# Reworking a nanobody against the thioesterase THEM4

An arginine at the end of a helix was the landmark of this site on THEM4, a bacterial acyl-coenzyme A thioesterase. Around it lay strands bearing a tryptophan and a tyrosine, and a short loop with an exposed aspartate. All structures and binding effects described here were inferred by computation, not observed.

Target sequence: MTIREKIGPDPDYGHEQCLFCGARNPWSLNLAFRADDTGAVNAEFRPHSKLQGYAGLLHGGVISALLDAAMTHCLFHRGVRAVTGDLRVRFVRPISCGAPLRLRAWALSSGPRVYRVKAEISNEEQVLAWGEGKFLRRRD

Starting nanobody: EVQLVESGGGLVQAGGSLGLSCSASGLDFDFYIIGWYRQAPGKQREFVARILSVGSIRYADTVKGRFTISRDNAKNTVYLQMNSLKPEDTAVYYCSSNFNPRDQYWGQGTLVTVSS

Computed backbone of the complex, before any changes:
């Protein structure tokens, strides 16, 4: 009998009601980020039409929030609770609602107070948007 | 100047047990992912197990149930307890550490030989 080890964020990070990953939020997009062996976290996501900005296109604000969620989960999987201090987003290609997407994030640097993290949204062929954030460690 | 130093390798009979240690220095031990890979002669290096600071653990299917990875944060050390060893477990075992997908570090390796 083989038992596979579960991978996931620490539930004590207070995201139960999160719009993006909260299991207790009925509006949640229910993103499930999983850490791989290289230090990145990944999630799959297919945006529904209620997330559009221009007709049929994923809203740029939602794209930005998805990137932020991925970067935050990268830190959660490393045991770091942090808040976003700065977020830079590059919109490379429009993203259609309904498109199958991959969210991926990984750390660029760590420090006692500030973490730099990068994230990408991609399809099977190319990066469609990316972000880089500076995250401030909470407490102490 | 990340350094990973493995110890504990040796010769053991099939069915036996052996414990490996990986001592880490030059890194933020609590932030890095630390794990074990192995390479048998003539084969590619393969994943064995890894552990995150939050206690999340993953094993290769070939070792699940027989190997146990653990960490001691006070000693900056990760352990691999190998039980019910088989001849196909014979390999050089490498400690590895990842900061991110591009920044991976390796120890020198320790040889484990399982005789039949």
């Amino acid at each position: 009998m083989t038992i596979r080890e579960k991978i996931g964020p620490d539930p004590d990070y207070g995201h139960e009601q999160c719009l993006f990953c909260g299991a207790r939020n009925p509006w949640s997009l229910n993103l499930a980020f999983r850490a791989d062996d290289t230090g990145a976290v990944n999630a799959e996501f297919r945006p529904h039409s209620k997330l559009q900005g221009y007709a049929g296109l994923l809203h740029g604000g939602v794209i930005s929030a998805l990137l932020d969620a991925a970067m935050t989960h990268c830190l959660f999987h490393r045991g770091v609770r942090a808040v976003t201090g700065d977020l830079r987003v590059r919109f490379v290609r429009p993203i259609s609602c309904g498109a199958p997407l991959r969210l991926r994030a990984w750390a660029l640097s760590s420090g006692p107070r500030v973490y730099r993290v990068k994230a990408e949204i991609s399809n099977e062929e190319q990066v469609l948007a990316w972000g880089e954030g500076k995250f401030l460690r909470r407490r102490d | 100047e990340v350094q990973l130093v493995e110890s504990g390798g040796g010769l053991v009979q099939a069915g036996g047990s052996l414990g490996l240690s990986c001592s880490a220095s030059g890194l933020d031990f609590d932030f890095y992912i630390i794990g074990w890979y192995r390479q048998a002669p003539g084969k590619q290096r393969e994943f064995v197990a890894r552990i995150l600071s939050v206690g999340s653990i993953r094993y290769a299917d070939t070792v699940k149930g027989r190997f146990t990875i653990s960490r001691d944060n006070a000693k900056n050390t990760v352990y691999l307890q190998m039980n019910s060893l088989k001849p196909e477990d014979t390999a050089v075992y490498y400690c590895s550490s990842n900061f991110n997908p591009r920044d991976q570090y390796w120890g020198q390796g320790t040889l484990v030989t399982v005789s039949s």

Numbering runs sequentially along each chain, without an antibody scheme. At the start, the nanobody's Phe31 in CDR1 and Phe99 in CDR3 both engaged that arginine, the target's Arg78, while Arg50 and Arg58 in CDR2 formed salt bridges with the target's Asp37. Each trial made substitutions in the working design, the best nanobody up to that point.

## Trial 1: phenylalanine 31 to methionine, glycine 55 to arginine

With Met31 and Arg55, the nanobody ranked worse than the start. Phe31 had nestled among the target's Leu75, Arg78, Val80, Ala107, Ser110 and Tyr115, its backbone hydrogen-bonded to Arg78. Gly55, in CDR2, had made no consistent contact. The variant could not be placed reliably, so new contacts were unknown, but a flexible methionine may have filled that pocket less well than a flat ring.

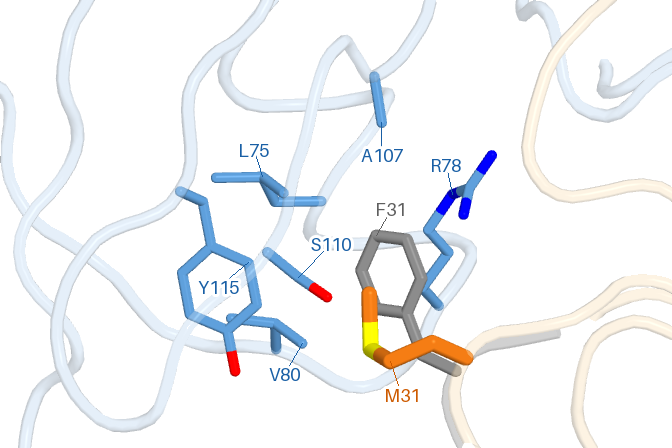
Phenylalanine 31 to methionine near the target's Leu75, Arg78 and Tyr115, with the old side chain gray, the new one orange and target residues blue. In every panel, a dashed line is a polar contact in that particular model; the discussion ignores those that don't recur across predictions.

## Trial 2: phenylalanine 99 to tyrosine, proline 101 to glutamine

Putting Tyr99 and Gln101 into CDR3 was predicted to be very harmful. Phe99 had lain along the target's strand from Ala107 to Ser110, and Pro101 against its Thr38 and Trp106. No dependable binding mode emerged. The added hydroxyl may have been hard to accommodate, or removing proline may have loosened the loop.

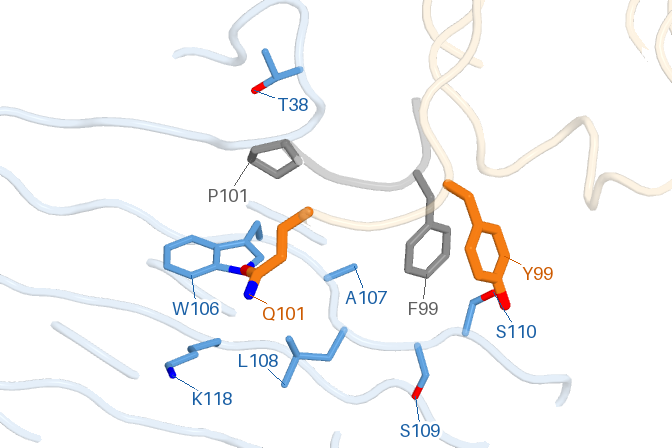
Phenylalanine 99 to tyrosine and proline 101 to glutamine, laid onto the earlier pose near the target's Thr38 and Trp106 through Ser110.

## Trial 3: phenylalanine 31 to glutamine, phenylalanine 99 to isoleucine

Computed binding went down sharply with Gln31 and Ile99. Both rings flanking the target's Arg78 were gone, and the variant's position was uncertain. Polar glutamine and short, branched isoleucine probably could not cover the same surface, though their separate costs were unknown.

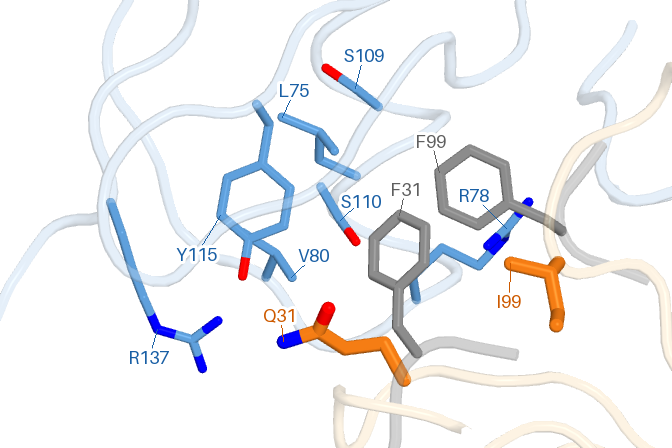
Phenylalanine 31 to glutamine and phenylalanine 99 to isoleucine, laid onto the earlier pose near the target's Leu75, Arg78, Ser109 and Tyr115.

## Trial 4: asparagine 100 to tyrosine, proline 101 to arginine

The Tyr100 and Arg101 variant ranked far worse. Asn100 had rested against the target's Trp106 and hydrogen-bonded to its Ala107 backbone, a natural role for a small amide beside a strand. No trustworthy complex was obtained, perhaps because the bulkier side chains crowded that strand. None of the substitutions so far was kept.

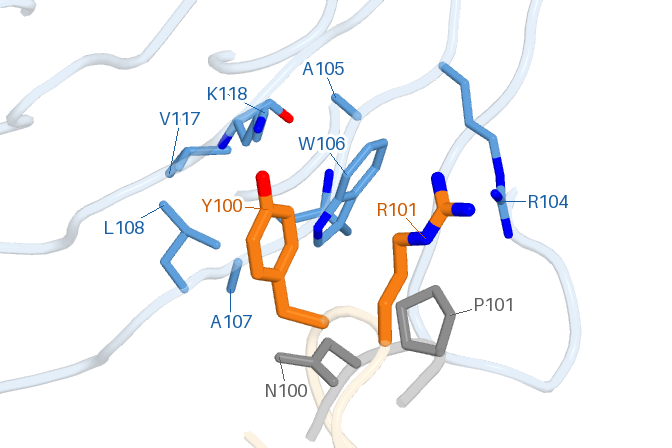
Asparagine 100 to tyrosine and proline 101 to arginine, laid onto the earlier pose near the target's Arg104, Trp106 and Ala107.

## Trial 5: isoleucine 33 to valine, serine 53 to asparagine

Val33 and Asn53 together were predicted to be helpful, and became part of the working design. The shorter valine in CDR1 still met the target's Gly39. In CDR2, Ser53 had hydrogen-bonded to the target's Arg78 backbone, whereas asparagine only grazed that residue. Meanwhile the nanobody's Arg50 settled against the target's Asp37 and gained a hydrogen bond to its Asp36 backbone. A closer fit to that acidic loop may have outweighed the lost bond.

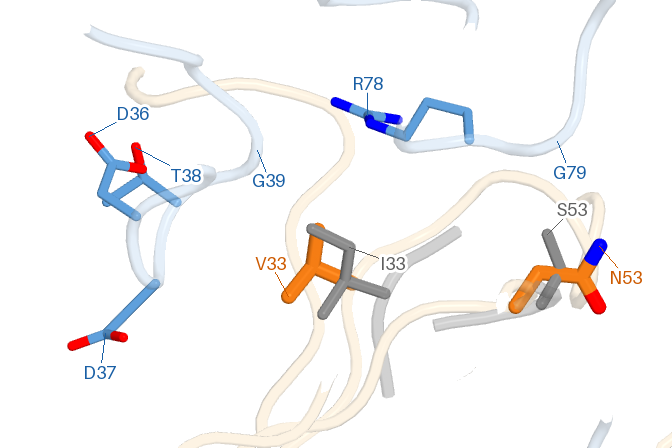
Isoleucine 33 to valine and serine 53 to asparagine near the target's Asp36, Asp37, Gly39 and Arg78.

## Trial 6: asparagine 100 to tyrosine, proline 101 to alanine

Pairing Tyr100 with Ala101 was predicted to be strongly harmful, and was discarded. Pro101 had been touching the target's Thr38, Ala40 and Trp106, and the variant had no well-defined placement. Since a small residue at 101 did not rescue it, arginine's bulk alone seemed unlikely to explain trial 4. Tyr100, the missing proline, or both remained suspect.

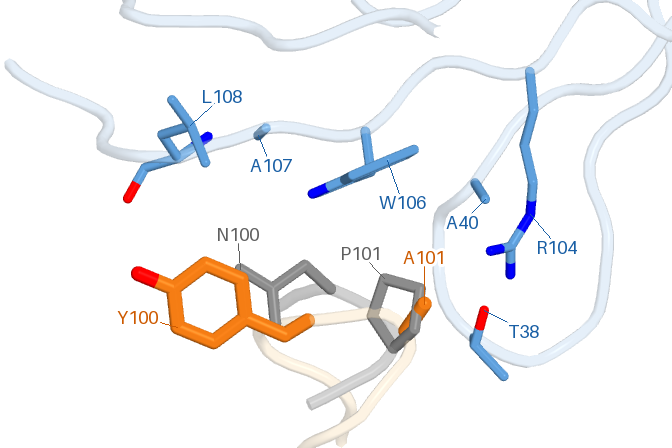
Asparagine 100 to tyrosine and proline 101 to alanine, laid onto the earlier pose near the target's Thr38, Ala40, Trp106 and Ala107.

## Trial 7: phenylalanine 31 to methionine, glycine 55 to glutamate

With Met31 and Glu55, computed binding went down steeply, and the working design stood. Phe31 had still occupied its pocket, while Gly55 had only brushed the target's Lys6 and Ile7. The variant could not be positioned with confidence. Met31 had now fared poorly alongside either charge at 55, suggesting that the lost ring or lost glycine mattered more than charge.

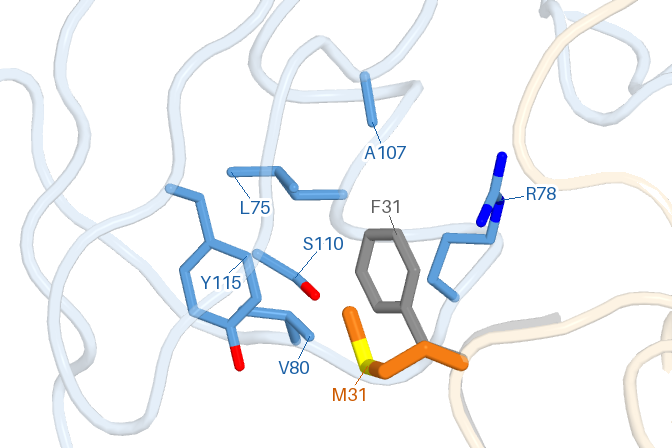
Phenylalanine 31 to methionine, laid onto the earlier pose among the target's Leu75, Arg78, Val80 and Tyr115.

## Trial 8: isoleucine 34 to methionine, asparagine 98 to isoleucine

The nanobody carrying Met34 and Ile98 ranked far better and became the working design. Position 34, in CDR1, had no regular target contact before or after. In CDR3, Ile98 lay against the target's Thr38 as asparagine had, while the nanobody's Arg50 lost its bond to the target's Asp36 backbone. The contacts did not explain so large a gain. Isoleucine may have suited the threonine's methyl group, or methionine may have helped from within the fold.

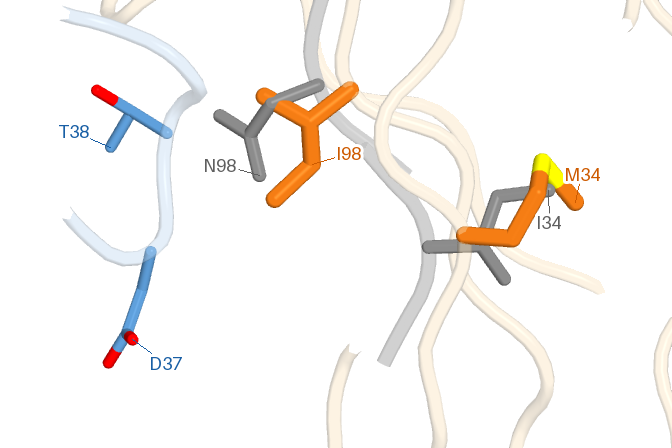
Asparagine 98 to isoleucine and isoleucine 34 to methionine, with the target's Asp37 and Thr38.

## Trial 9: arginine 50 to proline, glycine 55 to leucine

Pro50 with Leu55 was predicted to be harmful and was not kept. Arg50 had paired with the target's Asp37 and hydrogen-bonded to its Ala35 backbone; proline still touched Asp37 but could supply neither bond. Leu55 reached the target's Pro9, and the nanobody shifted. Its Leu52 and Asn53 gained contacts at the target's helix end, but its Phe47 left Asp37 and its Val54 left His77. The missing salt bridge was a plausible cost.

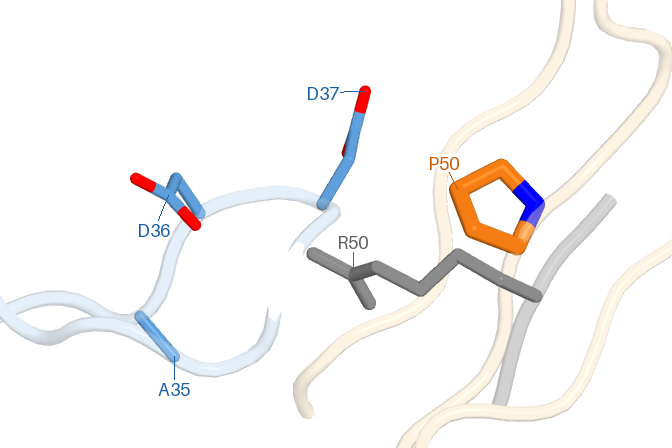
Arginine 50 to proline beside the target's Ala35, Asp36 and Asp37.

## Trial 10: aspartate 30 to glutamate, glycine 55 to arginine

Glu30 and Arg55 ranked far worse than the working design. In CDR1, position 30 lost its faint contact with the target's Arg78, and Arg55 merely skimmed the target's Lys6, as glycine had. The nanobody's Leu52 gained Arg78, but its Phe47, Arg50 and Val54 lost contact with the target's Asp37, Ala35 and His77, respectively. Glycine permits backbone angles that other residues resist, so replacing it may have distorted CDR2.

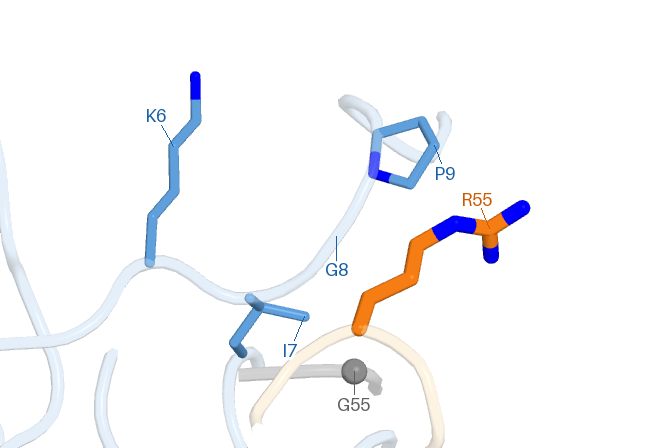
Glycine 55 to arginine near the target's Lys6, Ile7, Gly8 and Pro9.

## Trial 11: arginine 50 to histidine, arginine 58 to tyrosine

Computed binding went down heavily with His50 and Tyr58, and neither was retained. Both salt bridges to the target's Asp37 vanished, along with the nanobody's Phe47 contact there. His50 hydrogen-bonded to the Asp37 backbone, and Tyr58 lay against the target's Glu5 and Lys6 while bonding to its Ala35 backbone. These largely neutral side chains apparently could not replace charge pairing.

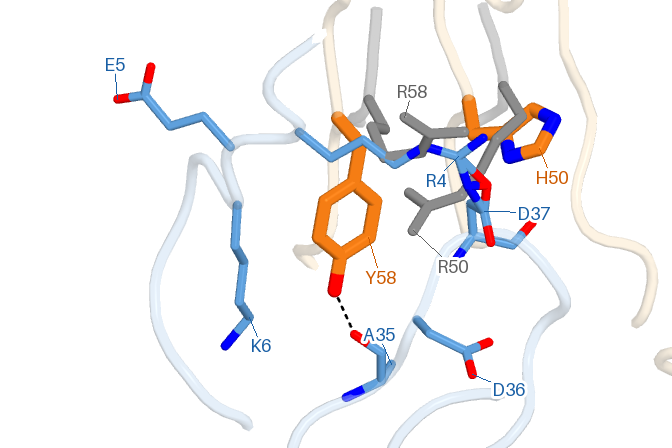
Arginine 50 to histidine and arginine 58 to tyrosine near the target's Glu5, Lys6, Ala35 and Asp37.

## Trial 12: aspartate 28 to asparagine, serine 56 to aspartate

Asn28 and Asp56 were predicted to be helpful and were carried forward. Both sat at the rim. Position 28, in CDR1, grazed the target's Ser110 before and after; position 56, in CDR2, stayed near its Ala35 and traded a light touch on Ile7 for one on His77. Moving a negative charge between loops may have helped, but these faint contacts offered no clear explanation.

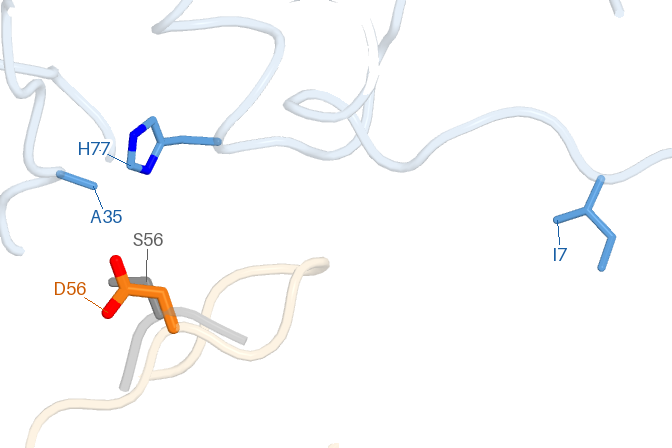
Serine 56 to aspartate near the target's Ile7, Ala35 and His77.

## Trial 13: phenylalanine 31 to methionine, phenylalanine 99 to leucine

The Met31 and Leu99 variant ranked worse and was set aside. Both residues kept their backbone bonds to the target's Arg78, but Met31 no longer reached its Val80 and Ala107, and Leu99 missed its Leu108 and Ser110. The nanobody's Pro101 also left the target's Trp106. New contacts from its Asn28 to the target's Gly111 and its Asn53 to Arg78 did not compensate. Greasy side chains alone seemed insufficient without the breadth of the rings.

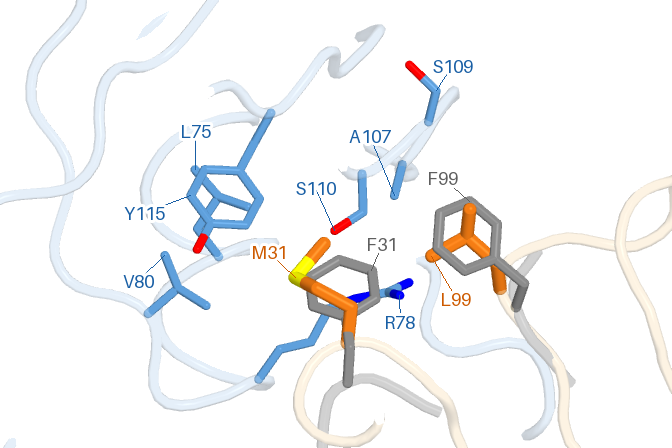
Phenylalanine 31 to methionine and phenylalanine 99 to leucine among the target's Arg78, Val80, Ala107 and Ser110.

## Trial 14: aspartate 30 to glutamate, glycine 55 to arginine

On the updated working design, Glu30 with Arg55 was again predicted to be very harmful. This time both formed salt bridges, Glu30 with the target's Arg137 and Arg55 with its Asp10, and the nanobody's Leu52 and Asn100 gained contacts. However, its Arg58 lost the bridge to the target's Asp37, and its Val54 left His77. The new peripheral pairs may have come at the expense of better-placed interactions.

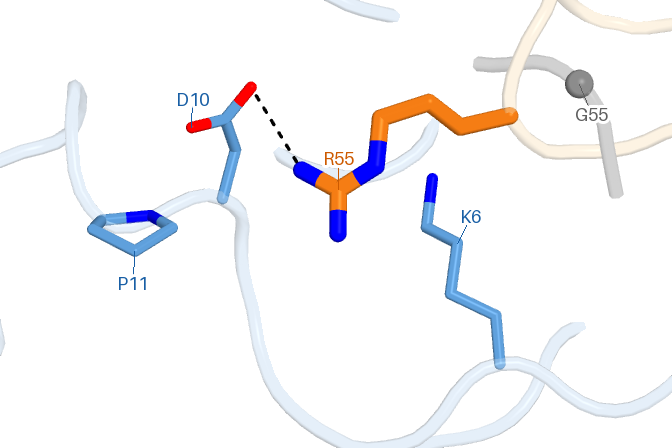
Glycine 55 to arginine near the target's Lys6, Asp10 and Pro11.

## Trial 15: glycine 55 to arginine, phenylalanine 99 to leucine

With Arg55 and Leu99, computed binding went down markedly. Arg55 again paired with the target's Asp10, while Leu99 kept its backbone bond to the target's Arg78 but touched only Ala107 along the strand. CDR2 contacts rearranged: Arg50 switched from the target's Ala35 backbone to Asp36, Leu52 and Asn53 gained contacts at the helix end, and Val54 again left His77. Reduced strand coverage and a disturbed CDR2 could both have contributed.

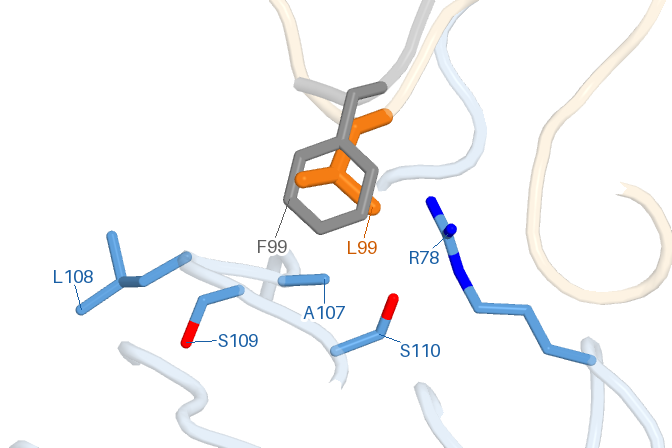
Phenylalanine 99 to leucine beside the target's Arg78 and Ala107 through Ser110.

## What the predictions favored for this target

The best design came from trial 12 and combined Asn28, Val33, Met34, Asn53, Asp56 and Ile98. It ranked far better than the start, with moderate confidence in its predicted interface.

Final nanobody: EVQLVESGGGLVQAGGSLGLSCSASGLNFDFYVMGWYRQAPGKQREFVARILNVGDIRYADTVKGRFTISRDNAKNTVYLQMNSLKPEDTAVYYCSSIFNPRDQYWGQGTLVTVSS

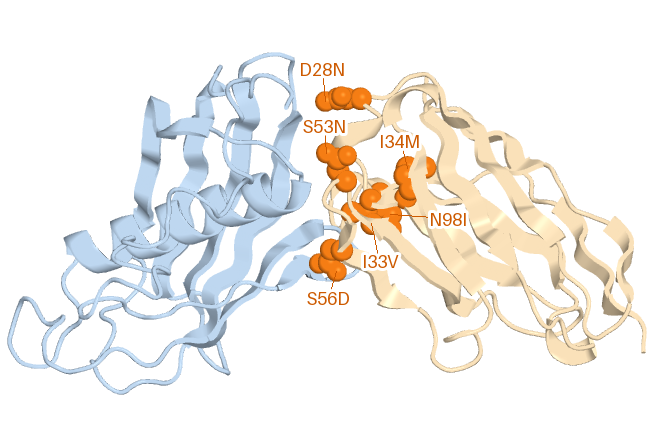
The whole final complex, with the target pale blue, the nanobody pale orange and side chains differing from the start as orange spheres.

The predictions favored phenylalanines at nanobody positions 31 and 99, the first in the pocket between the target's Leu75 and Tyr115, the second along its Ala107 to Ser110 strand, both bonding to Arg78 through their backbones. They also favored arginines at 50 and 58 to pair with the target's Asp37.

Around these anchors, the preferred nanobody side chains were compact. Asn100 and Asn53 hydrogen-bonded to the target's Ala107 and Arg78 backbones, the latter bond being present in the final model. Nonpolar Ile98 met the target's Thr38, Pro101 its Thr38 and Trp106, and Leu52 and Val54 its His77.

The predictions argued against replacing the two rings, neutralizing the arginines, exchanging the Asn100 and Pro101 pair, or giving Gly55 a side chain, even one offering a new salt bridge. Because substitutions always came in pairs, these preferences were inferences from patterns, with no single residue's effect isolated.